The target is a putative transposase from Halorhodospira, possibly a single domain of it: MTGIVSRSRQEGRQEGRQEGRQEGRLESEAKMLARMLERRFGPVNNQQLERIRSADEQTLWAWSDRVFQADSADEVLDSQS

The starting design was an 85-residue minibinder: KLKKLAEAVLDLLEVLFEHVKENPLPIHALSVILSIALKALKKVKKAEDASGGDEDDEEVKKLKKEIEKIVKEIKEEVEEKKKNQ

Predicted complex (target, then binder):
Amino acid sequence: MTGIVSRSRQEGRQEGRQEGRQEGRLESEAKMLARMLERRFGPVNNQQLERIRSADEQTLWAWSDRVFQADSADEVLDSQS
Amino acid sequence: KLKKLAEAVLDLLEVLFEHVKENPLPIHALSVILSIALKALKKVKKAEDASGGDEDDEEVKKLKKEIEKIVKEIKEEVEEKKKNQ
């Protein structure tokens, strides 16, 4: 009848440490890039979205750095990677 | 036009600031975030110059001040996090 509350802390800590943190950060960074492109250049098409969603974190930040220099979304995404 | 750009820039900068505060980021990502913030501010300033100063909208003036403030906050957060790595 008692003593149940203290166990929830341990379970949340273990799950959040390994996978939730990495997936959440990568997803957030991809959403930020897509939002930047949409605000500057208009709606992101399906092909552009697929490239953004499949990119690694280093690539997402490289593309994000180009958003305010480039003249189009394709120019942003047309880097070496 | 200028008002819409300033609103979009402020919104994106708030997202960037929250991202920096909530996530462990490598030095490269921190540098890019600051670069993005500075370029966004420059974009707003160029648009203001291109408009010729005909806009006397009080909201645009407030948005510009908010943008400058959040860029400064992003810079400070980025520099602090870089020193802790």
């Amino acid at each position: 009848m008692t003593g149940i509350v203290s166990r929830s802390r341990q379970e949340g800590r273990q799950e959040g440490r390994q996978e939730g943190r990495q997936e959440g950060r990568l997803e957030s960074e991809a959403k930020m890039l897509a939002r930047m492109l949409e605000r500057r250049f208009g709606p992101v098409n399906n092909q552009q979205l697929e490239r953004i969603r499949s990119a690694d974190e280093q690539t997402l930040w490289a593309w994000s750095d180009r958003v305010f220099q480039a003249d189009s979304a394709d120019e942003v995404l047309d880097s070496q990677s | 036009k200028l008002k819409k750009l300033a609103e979009a820039v402020l919104d994106l900068l708030e997202v960037l600031f929250e991202h920096v505060k909530e996530n462990p980021l490598p030095i490269h990502a921190l540098s890019v975030i600051l670069s993005i913030a500075l370029k966004a501010l420059k974009k707003v300033k160029k648009a203001e110059d291109a408009s010729g100063g005909d806009e006397d909208d009080e909201e645009v003036k407030k948005l510009k001040k908010e943008i400058e403030k959040i860029v400064k906050e992003i810079k400070e957060e980025v520099e602090e996090k870089k020193k802790n790595q």

The site was a helical surface where the target's Met32, Met36, Trp61, Val67 and Phe68 offered nonpolar contact. Around them lay the basic Arg25, Arg35, Arg39 and Arg40, the acidic Glu29 and Asp65, and the polar Ser28, Ser64 and Gln69. The binder engaged it mainly through helices 1 and 2.

Every structure here, and every gain, loss or tie, was computed rather than measured. Each design was compared with its parent sequence, the best found up to that point. Edited residues always belong to the binder, and the residues they contact to the target.

## Design 1: Lys39Trp

Lys39, on helix 2, formed a salt bridge with the target's Asp65 and rested against Gln69. With tryptophan in its place, the design ranked worse. No reliable pose emerged, but a bulky, uncharged ring probably suited this polar spot poorly.

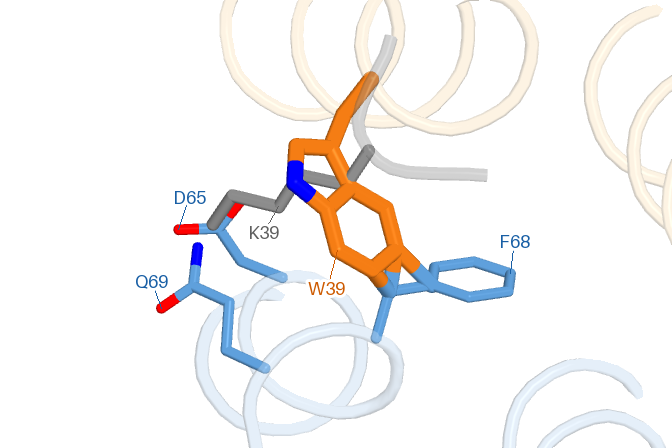
Lys39Trp beside Asp65, Phe68 and Gln69, with the old side chain gray, the new one orange and target residues blue. These views use one predicted model apiece and draw its polar contacts as dashes; some don't hold up in repeat predictions, and the text doesn't count them.

## Design 2: His19Thr

His19, on helix 1, hydrogen-bonded to the target's Glu29 and lay against Met32 and Trp61. Predicted affinity fell when it became threonine. Of those partners only Met32 remained, suggesting that the shorter side chain could not span the polar and nonpolar groups that histidine reached.

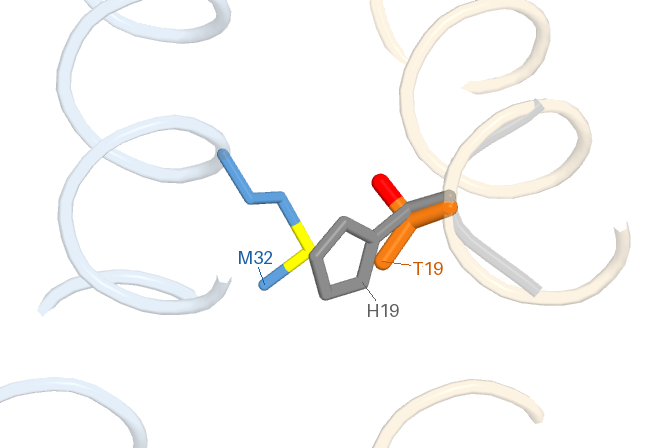
His19Thr near the target's Met32, with the old binder laid onto the new pose.

## Design 3: Ser35Met

Ser35, on helix 2, made a hydrogen bond to the target's Asp65. The methionine variant scored above the parent sequence and replaced it. Met35 itself found no lasting partner, but the pose shifted: the binder's Glu14 paired with the target's Arg39, Leu12 reached Val67, and Val15 traded Met32 for Met36. The benefit was presumably indirect, perhaps arising from the new seating or from methionine's greater preference for helices.

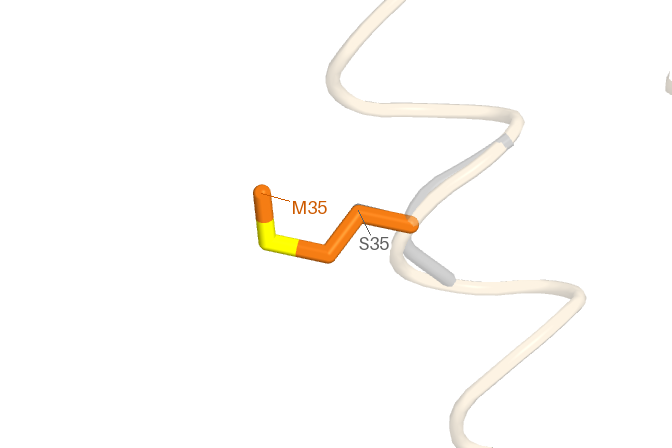
Ser35Met, with the old binder laid onto the new pose and no target residue close enough to draw.

## Design 4: Ala8Ser, Lys42Glu and Lys43Met

Ala8, on helix 1, touched the target's Arg40. On helix 2, Lys42 had no regular partner and Lys43 leaned on Gln69. The combined edits ranked about level with the parent sequence, which was retained. Ser8 only grazed Arg40, Glu42 stayed unengaged, and Met43 added contact with Phe68. Small gains and losses may have cancelled.

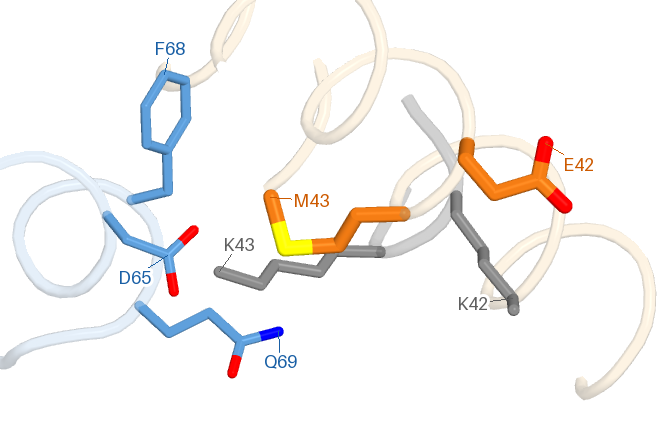
Lys43Met and Lys42Glu with the target's Asp65, Phe68 and Gln69.

## Design 5: Lys43Ile

Here Lys43, still against the target's Gln69, was edited alone. Computed binding went down. Isoleucine touched both Phe68 and Gln69, but the binder's Glu22 lost a salt bridge to Arg35, and Ala29 left Trp61. The added nonpolar contact apparently did not repay these losses.

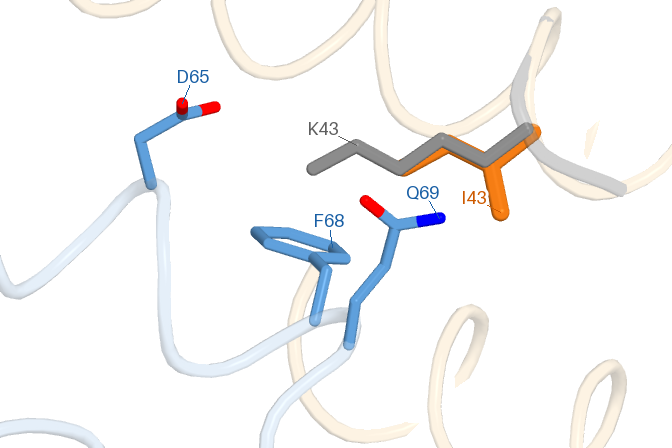
Lys43Ile with the target's Asp65, Phe68 and Gln69.

## Design 6: Leu12Lys

Leu12, on helix 1, sat among the target's Met36, Arg40, Val67 and Phe68. With lysine there, predicted binding was far weaker and the pose was uncertain. A long, positive side chain was probably hard to accommodate among nonpolar groups and beside an arginine.

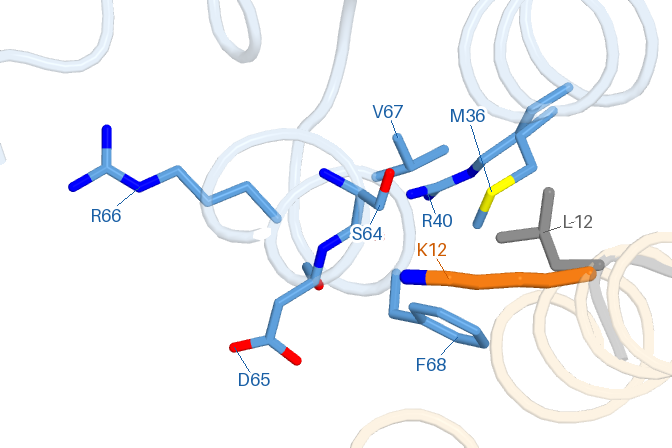
Leu12Lys near the target's Met36, Arg40, Val67 and Phe68, with the variant laid onto the earlier pose.

## Design 7: Ala6Leu, Lys39Asn and Lys43Thr

Ala6, on helix 1, had no steady partner, Lys39 now only brushed the target's Asp65, and Lys43 contacted Gln69. This design scored far below the parent sequence. Leu6 remained unengaged, Asn39 hydrogen-bonded to Asp65, and Thr43 met Phe68 instead of Gln69. Removing both positive charges near Asp65 may have mattered, though no single edit could be blamed.

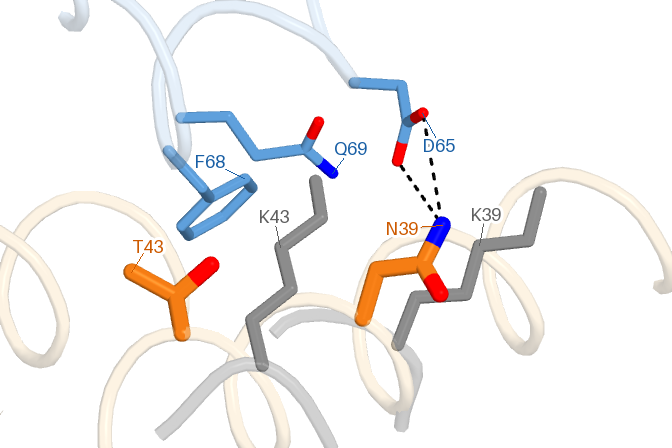
Lys43Thr and Lys39Asn with the target's Asp65, Phe68 and Gln69.

## Design 8: Leu12Ile, Asn23Lys and Ala40Pro

Leu12 lay against the target's Met36, Arg40, Val67 and Phe68, the loop residue Asn23 grazed Ser28, and Ala40, on helix 2, touched Phe68. Together the edits ranked far worse. Ile12 lost Val67, Lys23 gained a hydrogen bond to Ser28, and Pro40 still met Phe68. Proline disrupts helical hydrogen bonding and was a plausible culprit, but it was not tested alone.

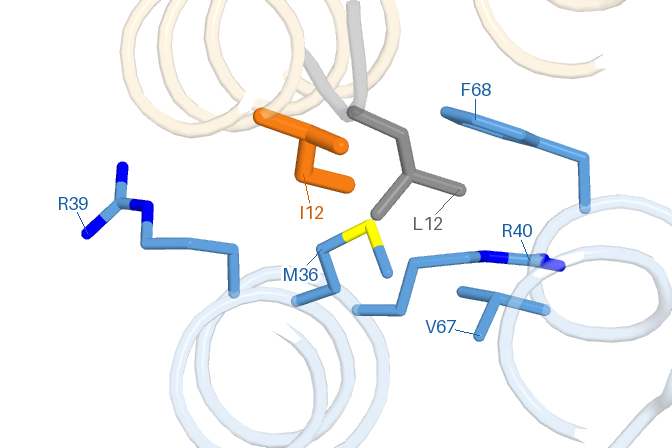
Leu12Ile with the target's Met36, Arg39, Arg40, Val67 and Phe68.

## Design 9: Lys39Phe

Phenylalanine replaced Lys39, which was in marginal contact with the target's Asp65. Predicted affinity fell sharply, and the complex could not be modelled with confidence. As with tryptophan, an aromatic ring seemed a poor neighbour for the carboxylate.

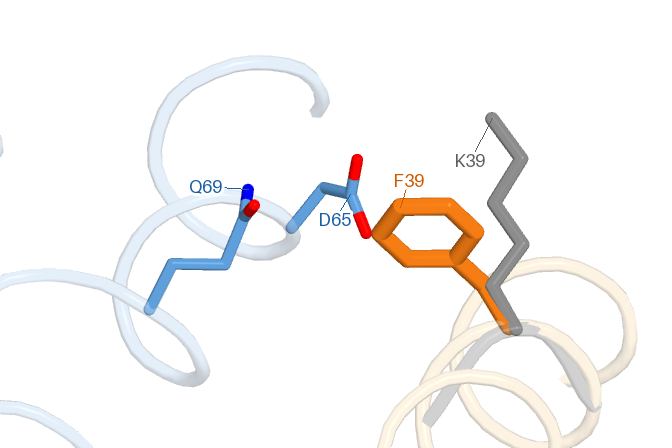
Lys39Phe near the target's Asp65 and Gln69, with the variant laid onto the earlier pose.

## Design 10: Leu12Ala

This edit trimmed to a methyl group the leucine lying among the target's Met36, Arg40, Val67 and Phe68. Computed binding went up greatly, and the design became the parent sequence. Ala12 kept Met36 and Phe68, while the binder's Val15 regained Met32, His19 settled against Glu29, and Lys39 reached Gln69. Salt bridges from Glu14 and Glu22 disappeared. Leucine had probably been too large, so that a smaller nonpolar residue let the helices seat better.

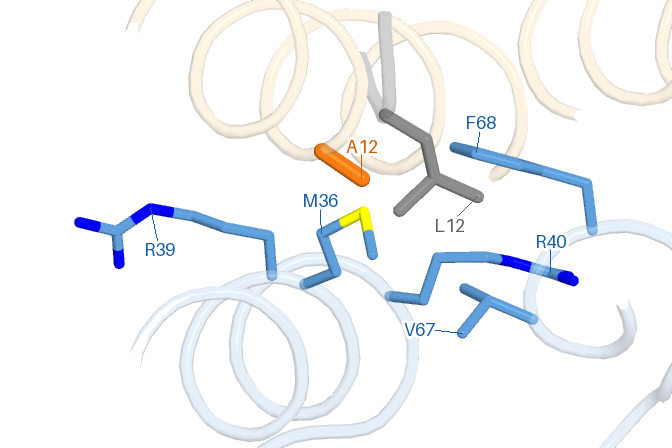
Leu12Ala with the target's Met36, Arg39, Arg40, Val67 and Phe68.

## Design 11: Lys39Asn

In the new parent sequence, Lys39 again formed a salt bridge with the target's Asp65 and touched Gln69. Asparagine, now tested alone, scored below it. Asn39 hydrogen-bonded to Asp65 but missed Gln69, which suggested that polarity could not substitute for length and positive charge.

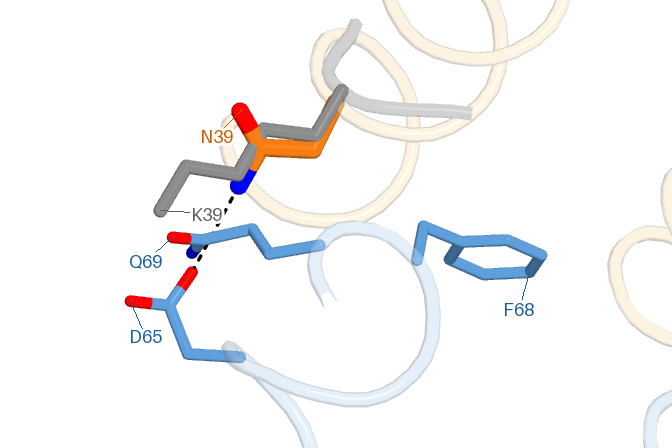
Lys39Asn with the target's Asp65, Phe68 and Gln69.

## Design 12: Leu5Tyr, Ala8Ser and Lys39Arg

On helix 1, Leu5 skimmed the target's Arg40 and Ala8 rested on it, while Lys39 on helix 2 held Asp65 and Gln69. Predicted binding was stronger, and all three edits were carried forward. Tyr5 lay against Arg40, Ser8 hydrogen-bonded to it, and the binder's Val9 and Ala12 also gained contact with it. The binder's Arg39 preserved lysine's interactions. Enclosing Arg40 may have helped, since arginine accepts both aromatic and polar partners, but the credit belonged to the set.

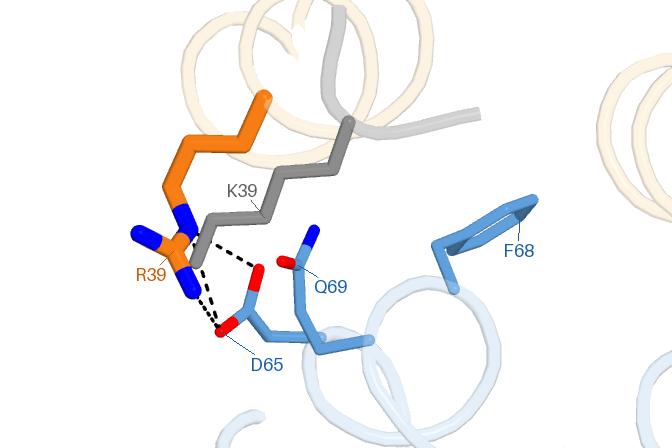
The binder's Lys39Arg with the target's Asp65, Phe68 and Gln69.

## Design 13: Val15Met

Val15, on helix 1, nestled among the target's Met32, Arg35, Met36 and Arg39. The methionine design ranked worse. Met15 lost Met32, and the pose shifted, taking the binder's Tyr5 and Val9 off Arg40. The longer side chain probably displaced the helix from a position that compact valine allowed.

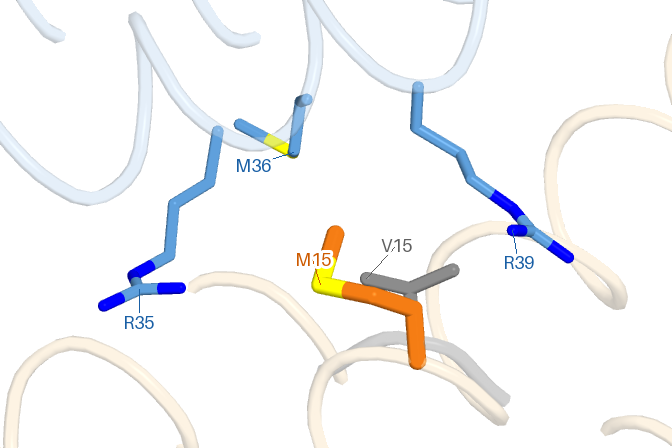
Val15Met with the target's Arg35, Met36 and Arg39, the old binder laid onto the new pose.

## Design 14: Ser8Trp, Val15Gln and His19Val

Along helix 1, Ser8 hydrogen-bonded to the target's Arg40, Val15 touched Met32, Arg35, Met36 and Arg39, and His19 met Ser28, Glu29 and Met32. Computed binding went down steeply. Trp8 spread from Met36 to Phe68 but lost the hydrogen bond to Arg40, Gln15 bonded to Arg35 but left Met36, and Val19 lost Ser28 and Glu29. The edits could not be separated, but the new contacts apparently failed to replace the previous fit.

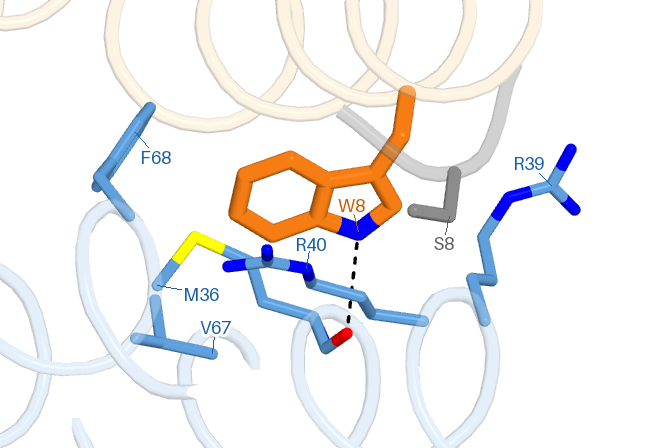
Ser8Trp with the target's Met36, Arg39, Arg40, Val67 and Phe68.

## Design 15: Ala12Tyr

Ala12 contacted the target's Met36, Arg40 and Phe68. Tyrosine scored far below the parent sequence and gave no dependable pose. Together with the leucine and lysine results, this pointed to limited room at position 12.

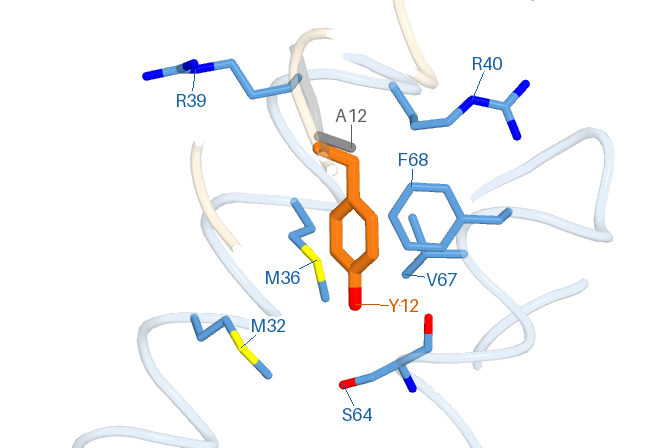
Ala12Tyr near the target's Met36, Arg40 and Phe68, with the variant laid onto the earlier pose.

## Design 16: Ile36Phe

Ile36, on helix 2, lay against the target's Trp61, Ser64, Asp65 and Phe68. With phenylalanine, predicted affinity fell substantially. The ring reached Met32 and Met36, but the pose moved and the binder's Tyr5 and Ser8 lost Arg40. Extra bulk at the centre probably disturbed the fit at the edge.

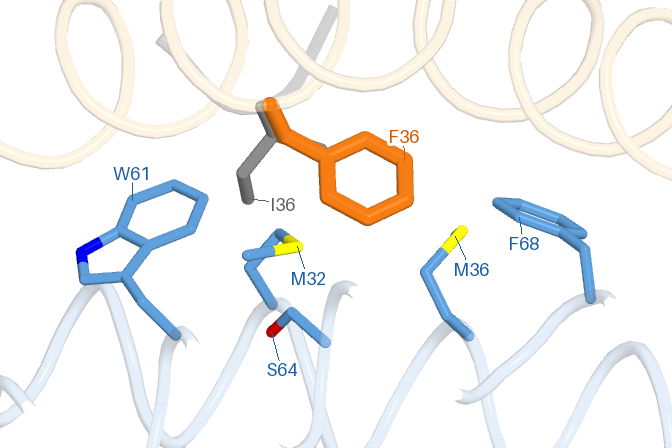
Ile36Phe with the target's Met32, Met36, Trp61, Ser64 and Phe68, the old binder laid onto the new pose.

## Design 17: Asn23Gln

Asn23, in the loop, made only glancing contact with the target's Ser28. Lengthening it to glutamine gave a design that ranked far worse. Gln23 had no steady partner, and the binder's Val9, Val15 and His19 lost Arg40, Met32 and Glu29, respectively. The local contacts did not explain so large an effect, although asparagine may have supported the loop's shape.

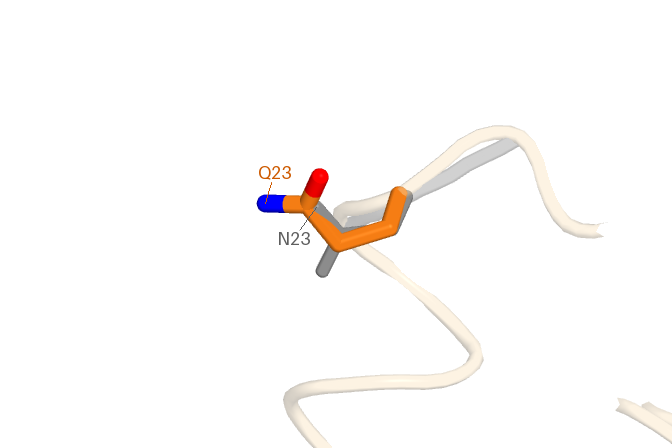
Asn23Gln, with the old binder laid onto the new pose and no target residue close enough to draw.

## What the target favors

Design 12 was the best overall, ranking far better than the start, with a confidently predicted interface. It carried Leu5Tyr, Ala8Ser, Leu12Ala, Ser35Met and Lys39Arg: KLKKYAESVLDALEVLFEHVKENPLPIHALSVILMIALRALKKVKKAEDASGGDEDDEEVKKLKKEIEKIVKEIKEEVEEKKKNQ

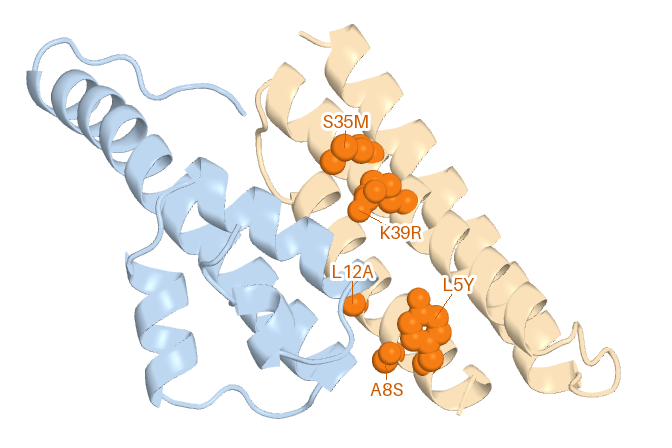
The final complex, with the target pale blue, the binder pale orange and side chains that differ from the start as orange spheres.

The predictions favor compact nonpolar side chains at the centre. The binder's Ala12, Val15, Leu16 and Ile36 covered the target's Met32, Met36, Trp61 and Phe68, supported by Ala29, Val32 and Ile33 on Trp61 and by Val9, Leu13 and Ala40 on Phe68. Alanine at position 12 was the clearest single gain.

At the rim, they favor a long, positive residue at binder position 39 for the target's Asp65, histidine at 19 beside Glu29, and lysine over isoleucine at 43 beside Gln69. Tyr5 and Ser8 appeared to suit the target's Arg40, though they improved the design only in a set with Lys39Arg. Met35 and Asn23 were preferred despite making little or no direct contact.

The predictions discourage extra bulk at binder positions 12, 15 and 36, a positive charge at 12, and aromatic or short neutral residues at 39. They favor side chains that let both helices sit well over those that merely add local contacts.